Student: How does a binder grip a mostly helical surface where a few greasy side chains lie among many charged ones? The target is an unannotated Patulibacter protein, possibly just one domain of it, and the binder is a 94-residue minibinder.

Target: MTQAFRFRLEPVRALSERRETEAQSALAAALADETAARARLADAEQESRAAVLGLGSCMRGGSVTGAQLRAQEAWIGRTAGRCESLALDVDRRVTESDARRGVLTEAARDHEVLERLRLKRAAEHRAEQARQEQEALDEIALGLHRRRSA

Starting binder: MKEIVELFKDYAEGNKEKAKEQLAILLYESVYKGGEDPEKYVEENKESIYEAFKSGLGSGYGPSEEIYKEFNELLDENPQDLKDLMEIKKELES

In silico complex, binder last:
């Protein structure tokens, strides 16, 4: 007679599975934010390079005014400042992504531990059922043997 | 720990199986918090683990002797659960 397998720590295994799923979603969101932050920095860096090249063109033109030079230098300053600000944002997003990856790693390990224990207990249950079935068959065979011998 | 208060409400409403499930959660958390020696952590902190469960249920309707007995039976009946969990964690960390 086969009895169904029941895992004593199933509520804990189910909780660990939910926590892993939540950690996966949090990491995915953090990685998307990091990618967006890196794209914004790349755009700002291109604008800063263009600003520097613009100053060079202005100076080679041979008739730049003091006002034009000051305007170009201010633009270079503003674009450089934007790069610095966005680089800090990328660093912050990388720190958040790293934290979320650590959380996922721990959540995944917890779920794997409990899943492996569940599988171990299921295998023990199957072995015990097989042992009981063999004992029942042996008793039947012994009873049949005695009846034939009688 | 806020979940323990809800668990006691379920017990008070006659849902003892939920109380046993929460005790299983506390057992696993003892493994997690115990680090490299969960058996030592549980043995040294058994009363504090039980008191944390009792404190979550609070309020003059603390766990009955029956719940206390069931908690101790869970920890004592299946010491191999702690050992097997620790072994599996170590295998995964290798």
């Amino acid at each position: 007679m086969t009895q169904a397998f029941r895992f004593r720590l199933e509520p804990v295994r189910a909780l660990s599975e939910r926590r892993e799923t939540e950690a996966q979603s949090a990491l995915a969101a953090a990685l998307a934010d990091e990618t967006a932050a890196r794209a914004r920095l790349a755009d700002a860096e291109q604008e800063s390079r263009a600003a520097v090249l613009g100053l060079g063109s202005c100076m080679r033109g041979g008739s730049v005014t003091g006002a034009q030079l000051r305007a170009q230098e201010a633009w270079i300053g503003r674009t450089a400042g934007r790069c610095e600000s966005l680089a800090l944002d990328v660093d912050r997003r990388v720190t958040e992504s790293d934290a979320r990856r650590g959380v996922l790693t721990e959540a995944a390990r917890d779920h794997e531990v409990l899943e492996r224990l569940r599988l171990k207990r299921a295998a023990e249950h199957r072995a015990e059922q097989a042992r009981q079935e063999q004992e029942a068959l042996d008793e039947i065979a012994l009873g049949l043997h005695r009846r034939r011998s009688a | 720990m806020k979940e323990i208060v809800e668990l006691f409400k379920d017990y008070a409403e006659g849902n003892k199986e939920k109380a046993k499930e929460q005790l299983a959660i506390l057992l696993y958390e003892s493994v997690y918090k115990g680090g490299e020696d969960p058996e030592k952590y549980v043995e040294e902190n058994k009363e504090s683990i039980y008191e944390a469960f009792k404190s979550g249920l609070g309020s003059g309707y603390g766990p009955s002797e029956e719940i206390y007995k069931e908690f101790n039976e869970l920890l004592d009946e299946n010491p191999q659960d702690l050992k097997d969990l620790m072994e599996i964690k170590k295998e995964l960390e290798s």

Tutor: It has to cover nonpolar atoms without stranding the charges beside them. The structures and outcomes here are all computed, with no measurement behind them. At the start, binder helix 2 meets the target's Pro11, Val12, Asp110 and Leu114. Helix 4 lies along the target's Val113 and Leu117 and pairs with nearby arginines.

Student: What does Tyr28Thr do in the first round?

Tutor: It is disfavored by the calculation. The binder's Tyr28 packs against target Val12 and Leu114 and hydrogen-bonds to Asp110. The variant cannot be placed reliably, but threonine is probably too short to span that patch.

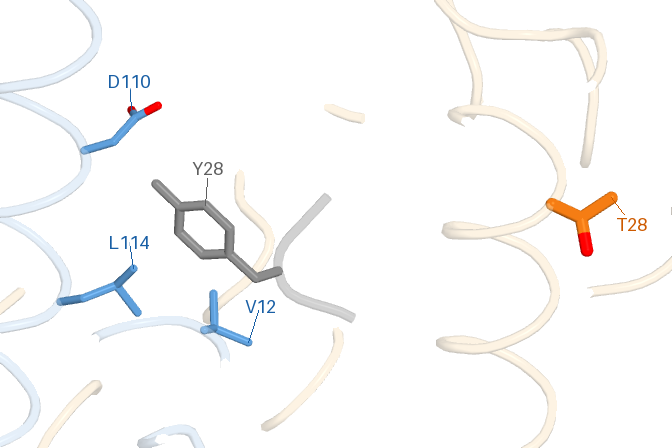
Tyr28Thr overlaid on the earlier pose near Val12, Asp110 and Leu114, with the old side chain gray, the new one orange and target residues blue. Each close-up shows one of several predicted models, with close polar atoms joined by dashes; the text counts only contacts that most of the models share.

Student: And Tyr28Phe + Asp81Asn + Lys89Tyr?

Tutor: The modelled interaction gets weaker. Phenylalanine lacks the hydroxyl that reaches target Asp110, asparagine lacks the charge that pairs with Arg8 and Arg121, and tyrosine replaces a lysine resting on Val113. With no trustworthy pose, the blame cannot be divided.

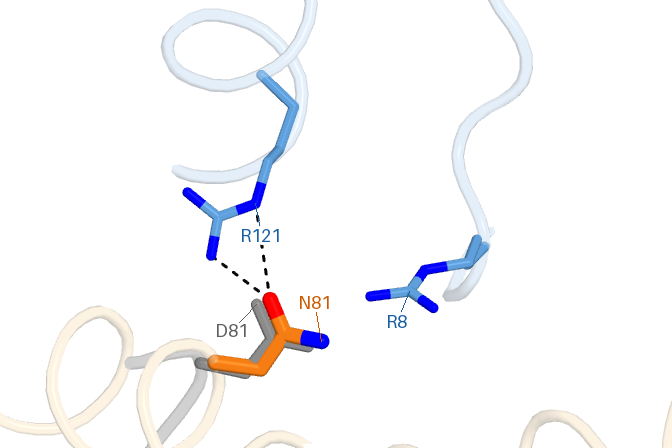
Asp81Asn beside target Arg8 and Arg121.

Student: What about Leu85Ala + Ile88Thr + Lys89Arg, all on helix 4?

Tutor: That is predicted to be deleterious. The binder's Leu85 and Ile88 cover target Val113 and Leu117, with Ile88 also touching Arg116. Shrinking one and making the other polar may strip too much cover, though the placement is uncertain and arginine could contribute.

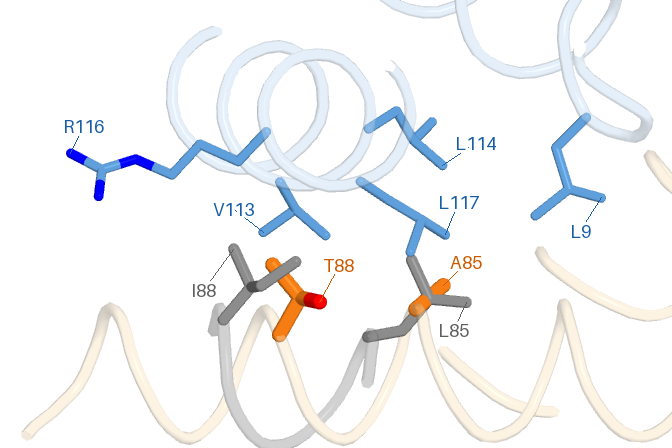
Ile88Thr and Leu85Ala near target Val113, Arg116 and Leu117.

Student: Next is Tyr32Thr + Asp81Phe + Lys89Glu.

Tutor: The calculation disfavors it, and no dependable pose emerges. The binder's Tyr32 only grazes target Asp110, and position 89 reverses its charge beside Val113. Phenylalanine at 81 cannot form salt bridges with Arg8 and Arg121, a plausible but unisolated cost.

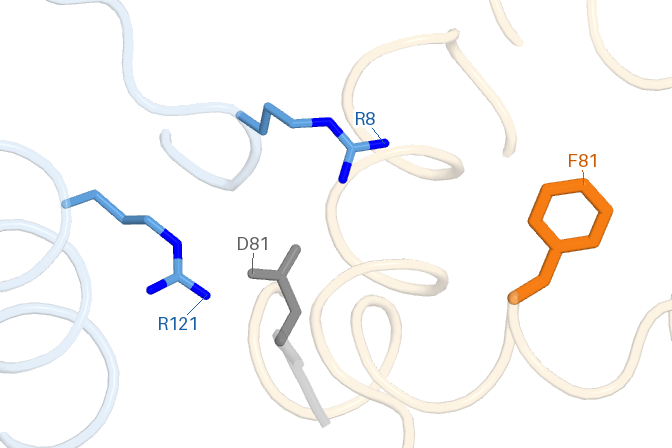
Asp81Phe overlaid on the earlier pose beside target Arg8 and Arg121.

Student: How does Ile25Val + Glu93Met fare?

Tutor: It is predicted to be neutral, so the start remains the reference. Valine trims a methyl group from a side chain touching target Val12, while the binder's Glu93 has no lasting partner to lose. The variant's pose is too doubtful to say more.

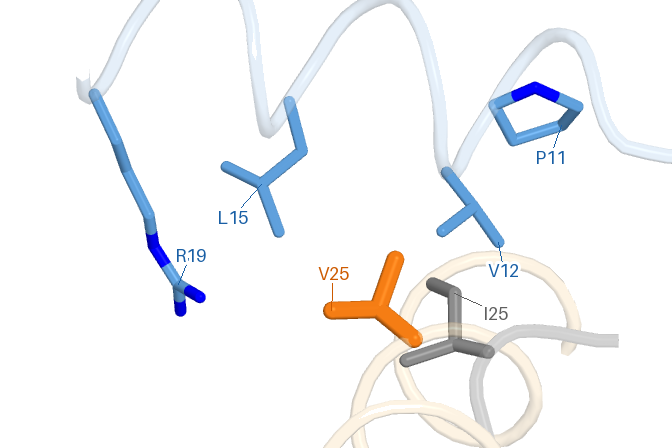
Ile25Val near target Pro11, Val12, Leu15 and Arg19.

Student: Could Tyr28Lys pair with the target's Asp110?

Tutor: The modelled interaction weakens. Such a salt bridge is chemically possible, but no reliable pose supports it. A flexible, charged chain presumably covers target Val12 and Leu114 less well than a ring.

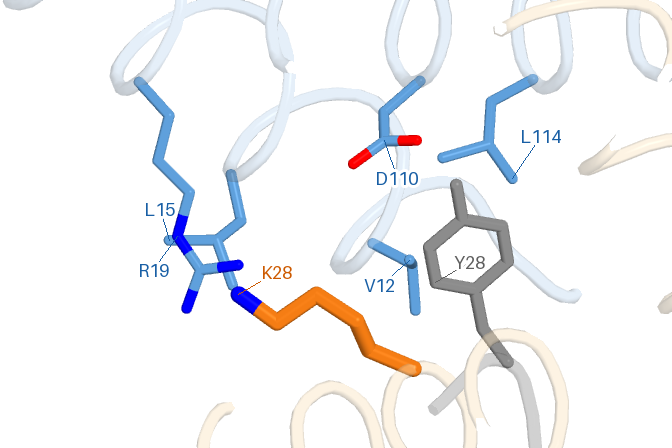
Tyr28Lys overlaid on the earlier pose near target Val12, Asp110 and Leu114.

Student: What happens with Tyr28Phe + Glu77Leu + Leu85Ala?

Tutor: It is strongly favored by the calculation and becomes the reference. Phe28 stays against target Val12 and Leu114, without the hydrogen bond to Asp110. Leu77 brushes Arg8, where glutamate had no steady partner, and Ala85 only skims Val113 and Leu117. These contacts do not explain so large a gain. Both Tyr28Phe and Leu85Ala appeared in disfavored combinations, so their company matters, but that does not establish Leu77 as the cause.

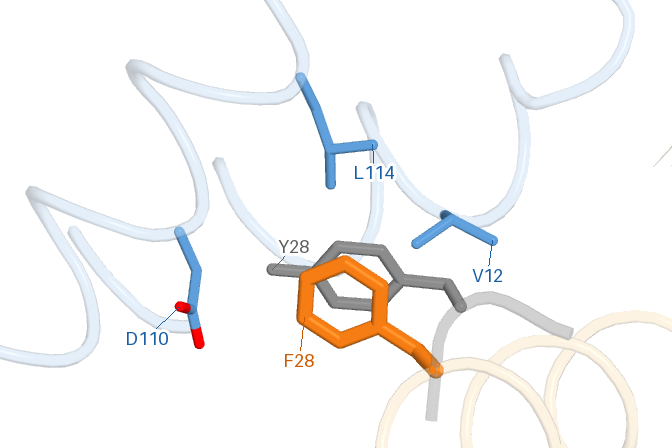
Tyr28Phe among target Val12, Asp110 and Leu114.

Student: From that reference, what does Tyr32Glu do?

Tutor: The modelled interaction gets much weaker. The binder's Tyr32, on helix 2, now lies against target Val113. Glutamate removes that ring and could bring negative charge near Asp110. Both explanations are inferences, since the variant has no settled pose.

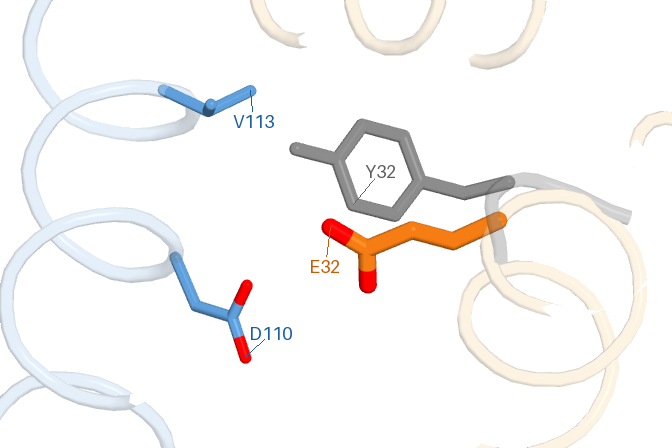
Tyr32Glu beside target Asp110 and Val113.

Student: And Ala85Val + Ile88Val + Lys89Tyr?

Tutor: This is predicted to be highly deleterious, with an uncertain pose. Binder positions 85 and 89 touch the target only lightly, whereas Ile88 sits against Val113, Arg116 and Leu117. Shortening it may loosen that packing, and valine is also a poor helix former, but no change is tested alone.

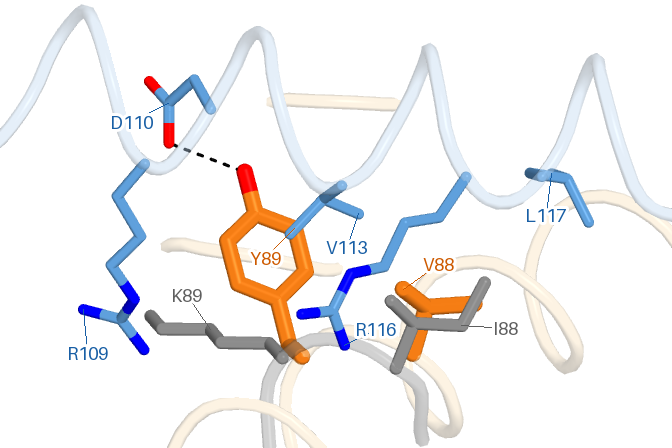
Ile88Val and Lys89Tyr near target Arg109, Val113, Arg116 and Leu117.

Student: What comes of Lys2Ser + Glu93Leu?

Tutor: The calculation favors the pair, and both are carried forward. Binder position 2, in a loop, makes no steady target contact either way. Glu93 has a salt bridge to target Arg109 in the outgoing reference. Leucine packs against that arginine instead, and the binder's Lys89 now does too. Arginine's hydrocarbon stem can partner a nonpolar side chain, which may explain the gain, though Ser2 could help indirectly.

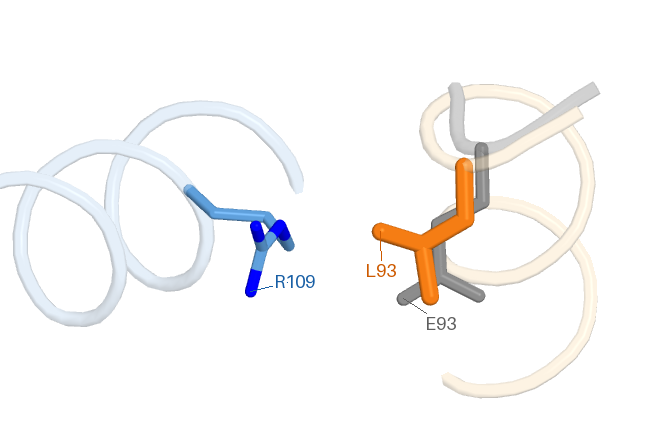
Glu93Leu beside target Arg109.

Student: Then Leu77Glu + Lys89Ile?

Tutor: The modelled interaction becomes far weaker, and the placement is unreliable. Restoring glutamate removes a light touch on target Arg8, and the shorter, branched isoleucine may not reach Arg109 as lysine does. Either could be responsible.

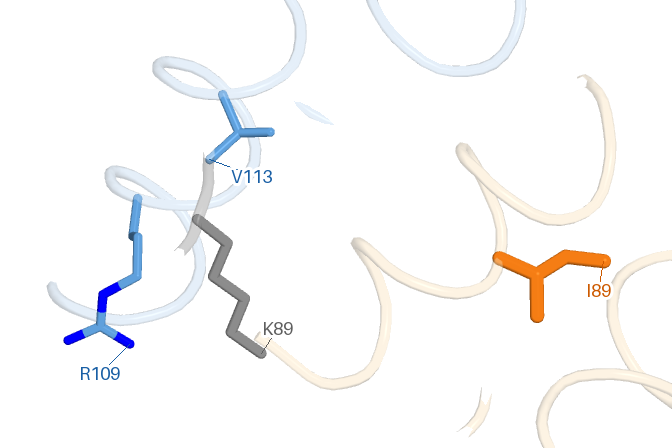
Lys89Ile overlaid on the earlier pose near target Arg109 and Val113.

Student: How about Ala24Lys + Leu82Pro + Asp84Tyr?

Tutor: It is heavily disfavored by the calculation. The binder's Ala24 grazes target Leu9 and Val12, where lysine might be crowded. Proline replaces a leucine brushing Leu9 and could distort helix 4. Tyrosine gives up the salt bridge to Arg121. No credible pose helps separate these possibilities.

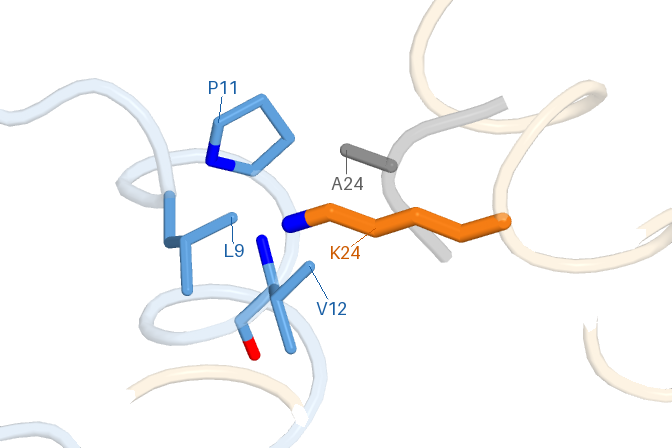
Ala24Lys overlaid on the earlier pose near target Leu9, Pro11 and Val12.

Student: What does Phe28Leu do on its own?

Tutor: It is predicted to be severely deleterious. The binder's Phe28 contacts target Val12, Asp110 and Leu114, while the leucine variant has no firm placement. Together with threonine and lysine, this suggests that the position needs a broad aromatic face, and that being greasy is not enough.

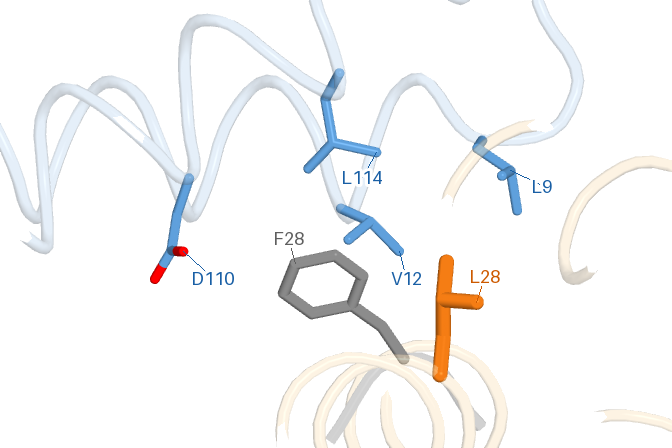
Phe28Leu near target Leu9, Val12, Asp110 and Leu114.

Student: And Asn78Leu?

Tutor: The modelled interaction gets stronger, making this the reference. The binder's Asn78 hydrogen-bonded to target Arg8 at the start, but by now it merely brushes Leu9. Leucine packs against Arg8, probably using its nonpolar stem. With only one change, the gain belongs to this substitution.

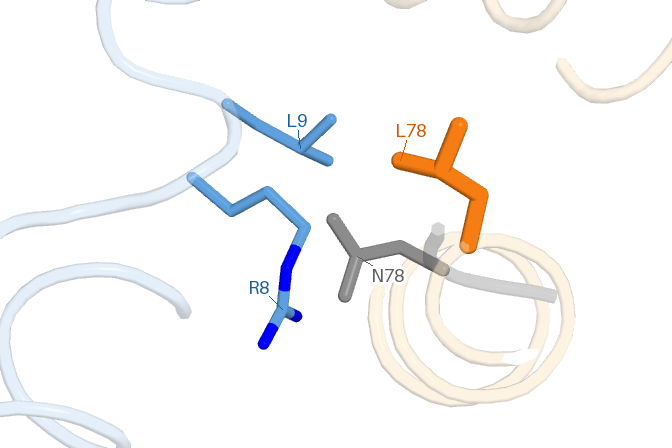
Asn78Leu beside target Arg8 and Leu9.

Student: What of Leu26Tyr + Gly34Lys + Glu36Val?

Tutor: The set is predicted to be neutral and is not kept. These binder positions, on helix 2 and the following loop, have no steady target contact before or after. The binder's Lys89 picks up a contact with target Val113, without evident benefit.

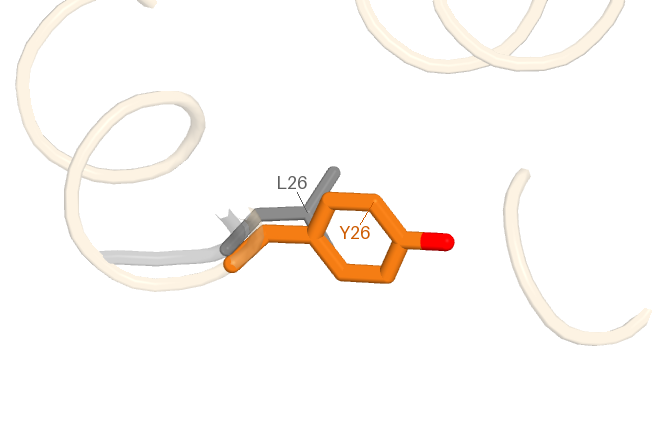
Leu26Tyr, with no target residue close enough to draw.

Student: Which design is best overall?

Tutor: The one carrying Lys2Ser + Tyr28Phe + Glu77Leu + Asn78Leu + Leu85Ala + Glu93Leu. The calculation strongly favors it over the start and models its interface with confidence.

Final binder: MSEIVELFKDYAEGNKEKAKEQLAILLFESVYKGGEDPEKYVEENKESIYEAFKSGLGSGYGPSEEIYKEFNELLDLLPQDLKDAMEIKKELLS

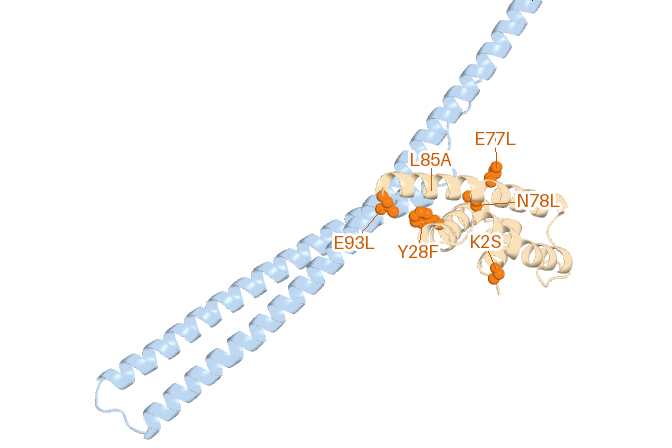
The final complex, with the target pale blue, the binder pale orange and side chains that differ from the start as orange spheres.

Student: So what does this target want from a binder?

Tutor: The predictions favor a nonpolar center. On binder helix 2, Phe28 covers target Val12 and Leu114, and Tyr32 rests on Val113 while hydrogen-bonding to Asp110. On helix 4, Ile88 and Leu92 lie against Val113 and Arg116, with Ile88 also reaching Leu117. Alanine suffices at 85 in this setting.

Around that center, the target's arginines take both nonpolar and acidic partners. Binder Leu77 and Leu78 pack against Arg8, and Lys89 and Leu93 against Arg109. Binder Asp81 forms salt bridges with Arg8 and Arg121, Asp84 with Arg121, and Glu29 with Arg19. Binder Lys33 pairs with Glu106 and Asp110, despite lying near Arg19.

The clearest things to avoid, by these predictions, are a nonaromatic residue at binder position 28 and glutamate at 32. Shrinking Ile88, replacing Lys89, removing the charge at 81 or 84, and putting proline in helix 4 also look risky, though that evidence comes only from combined changes.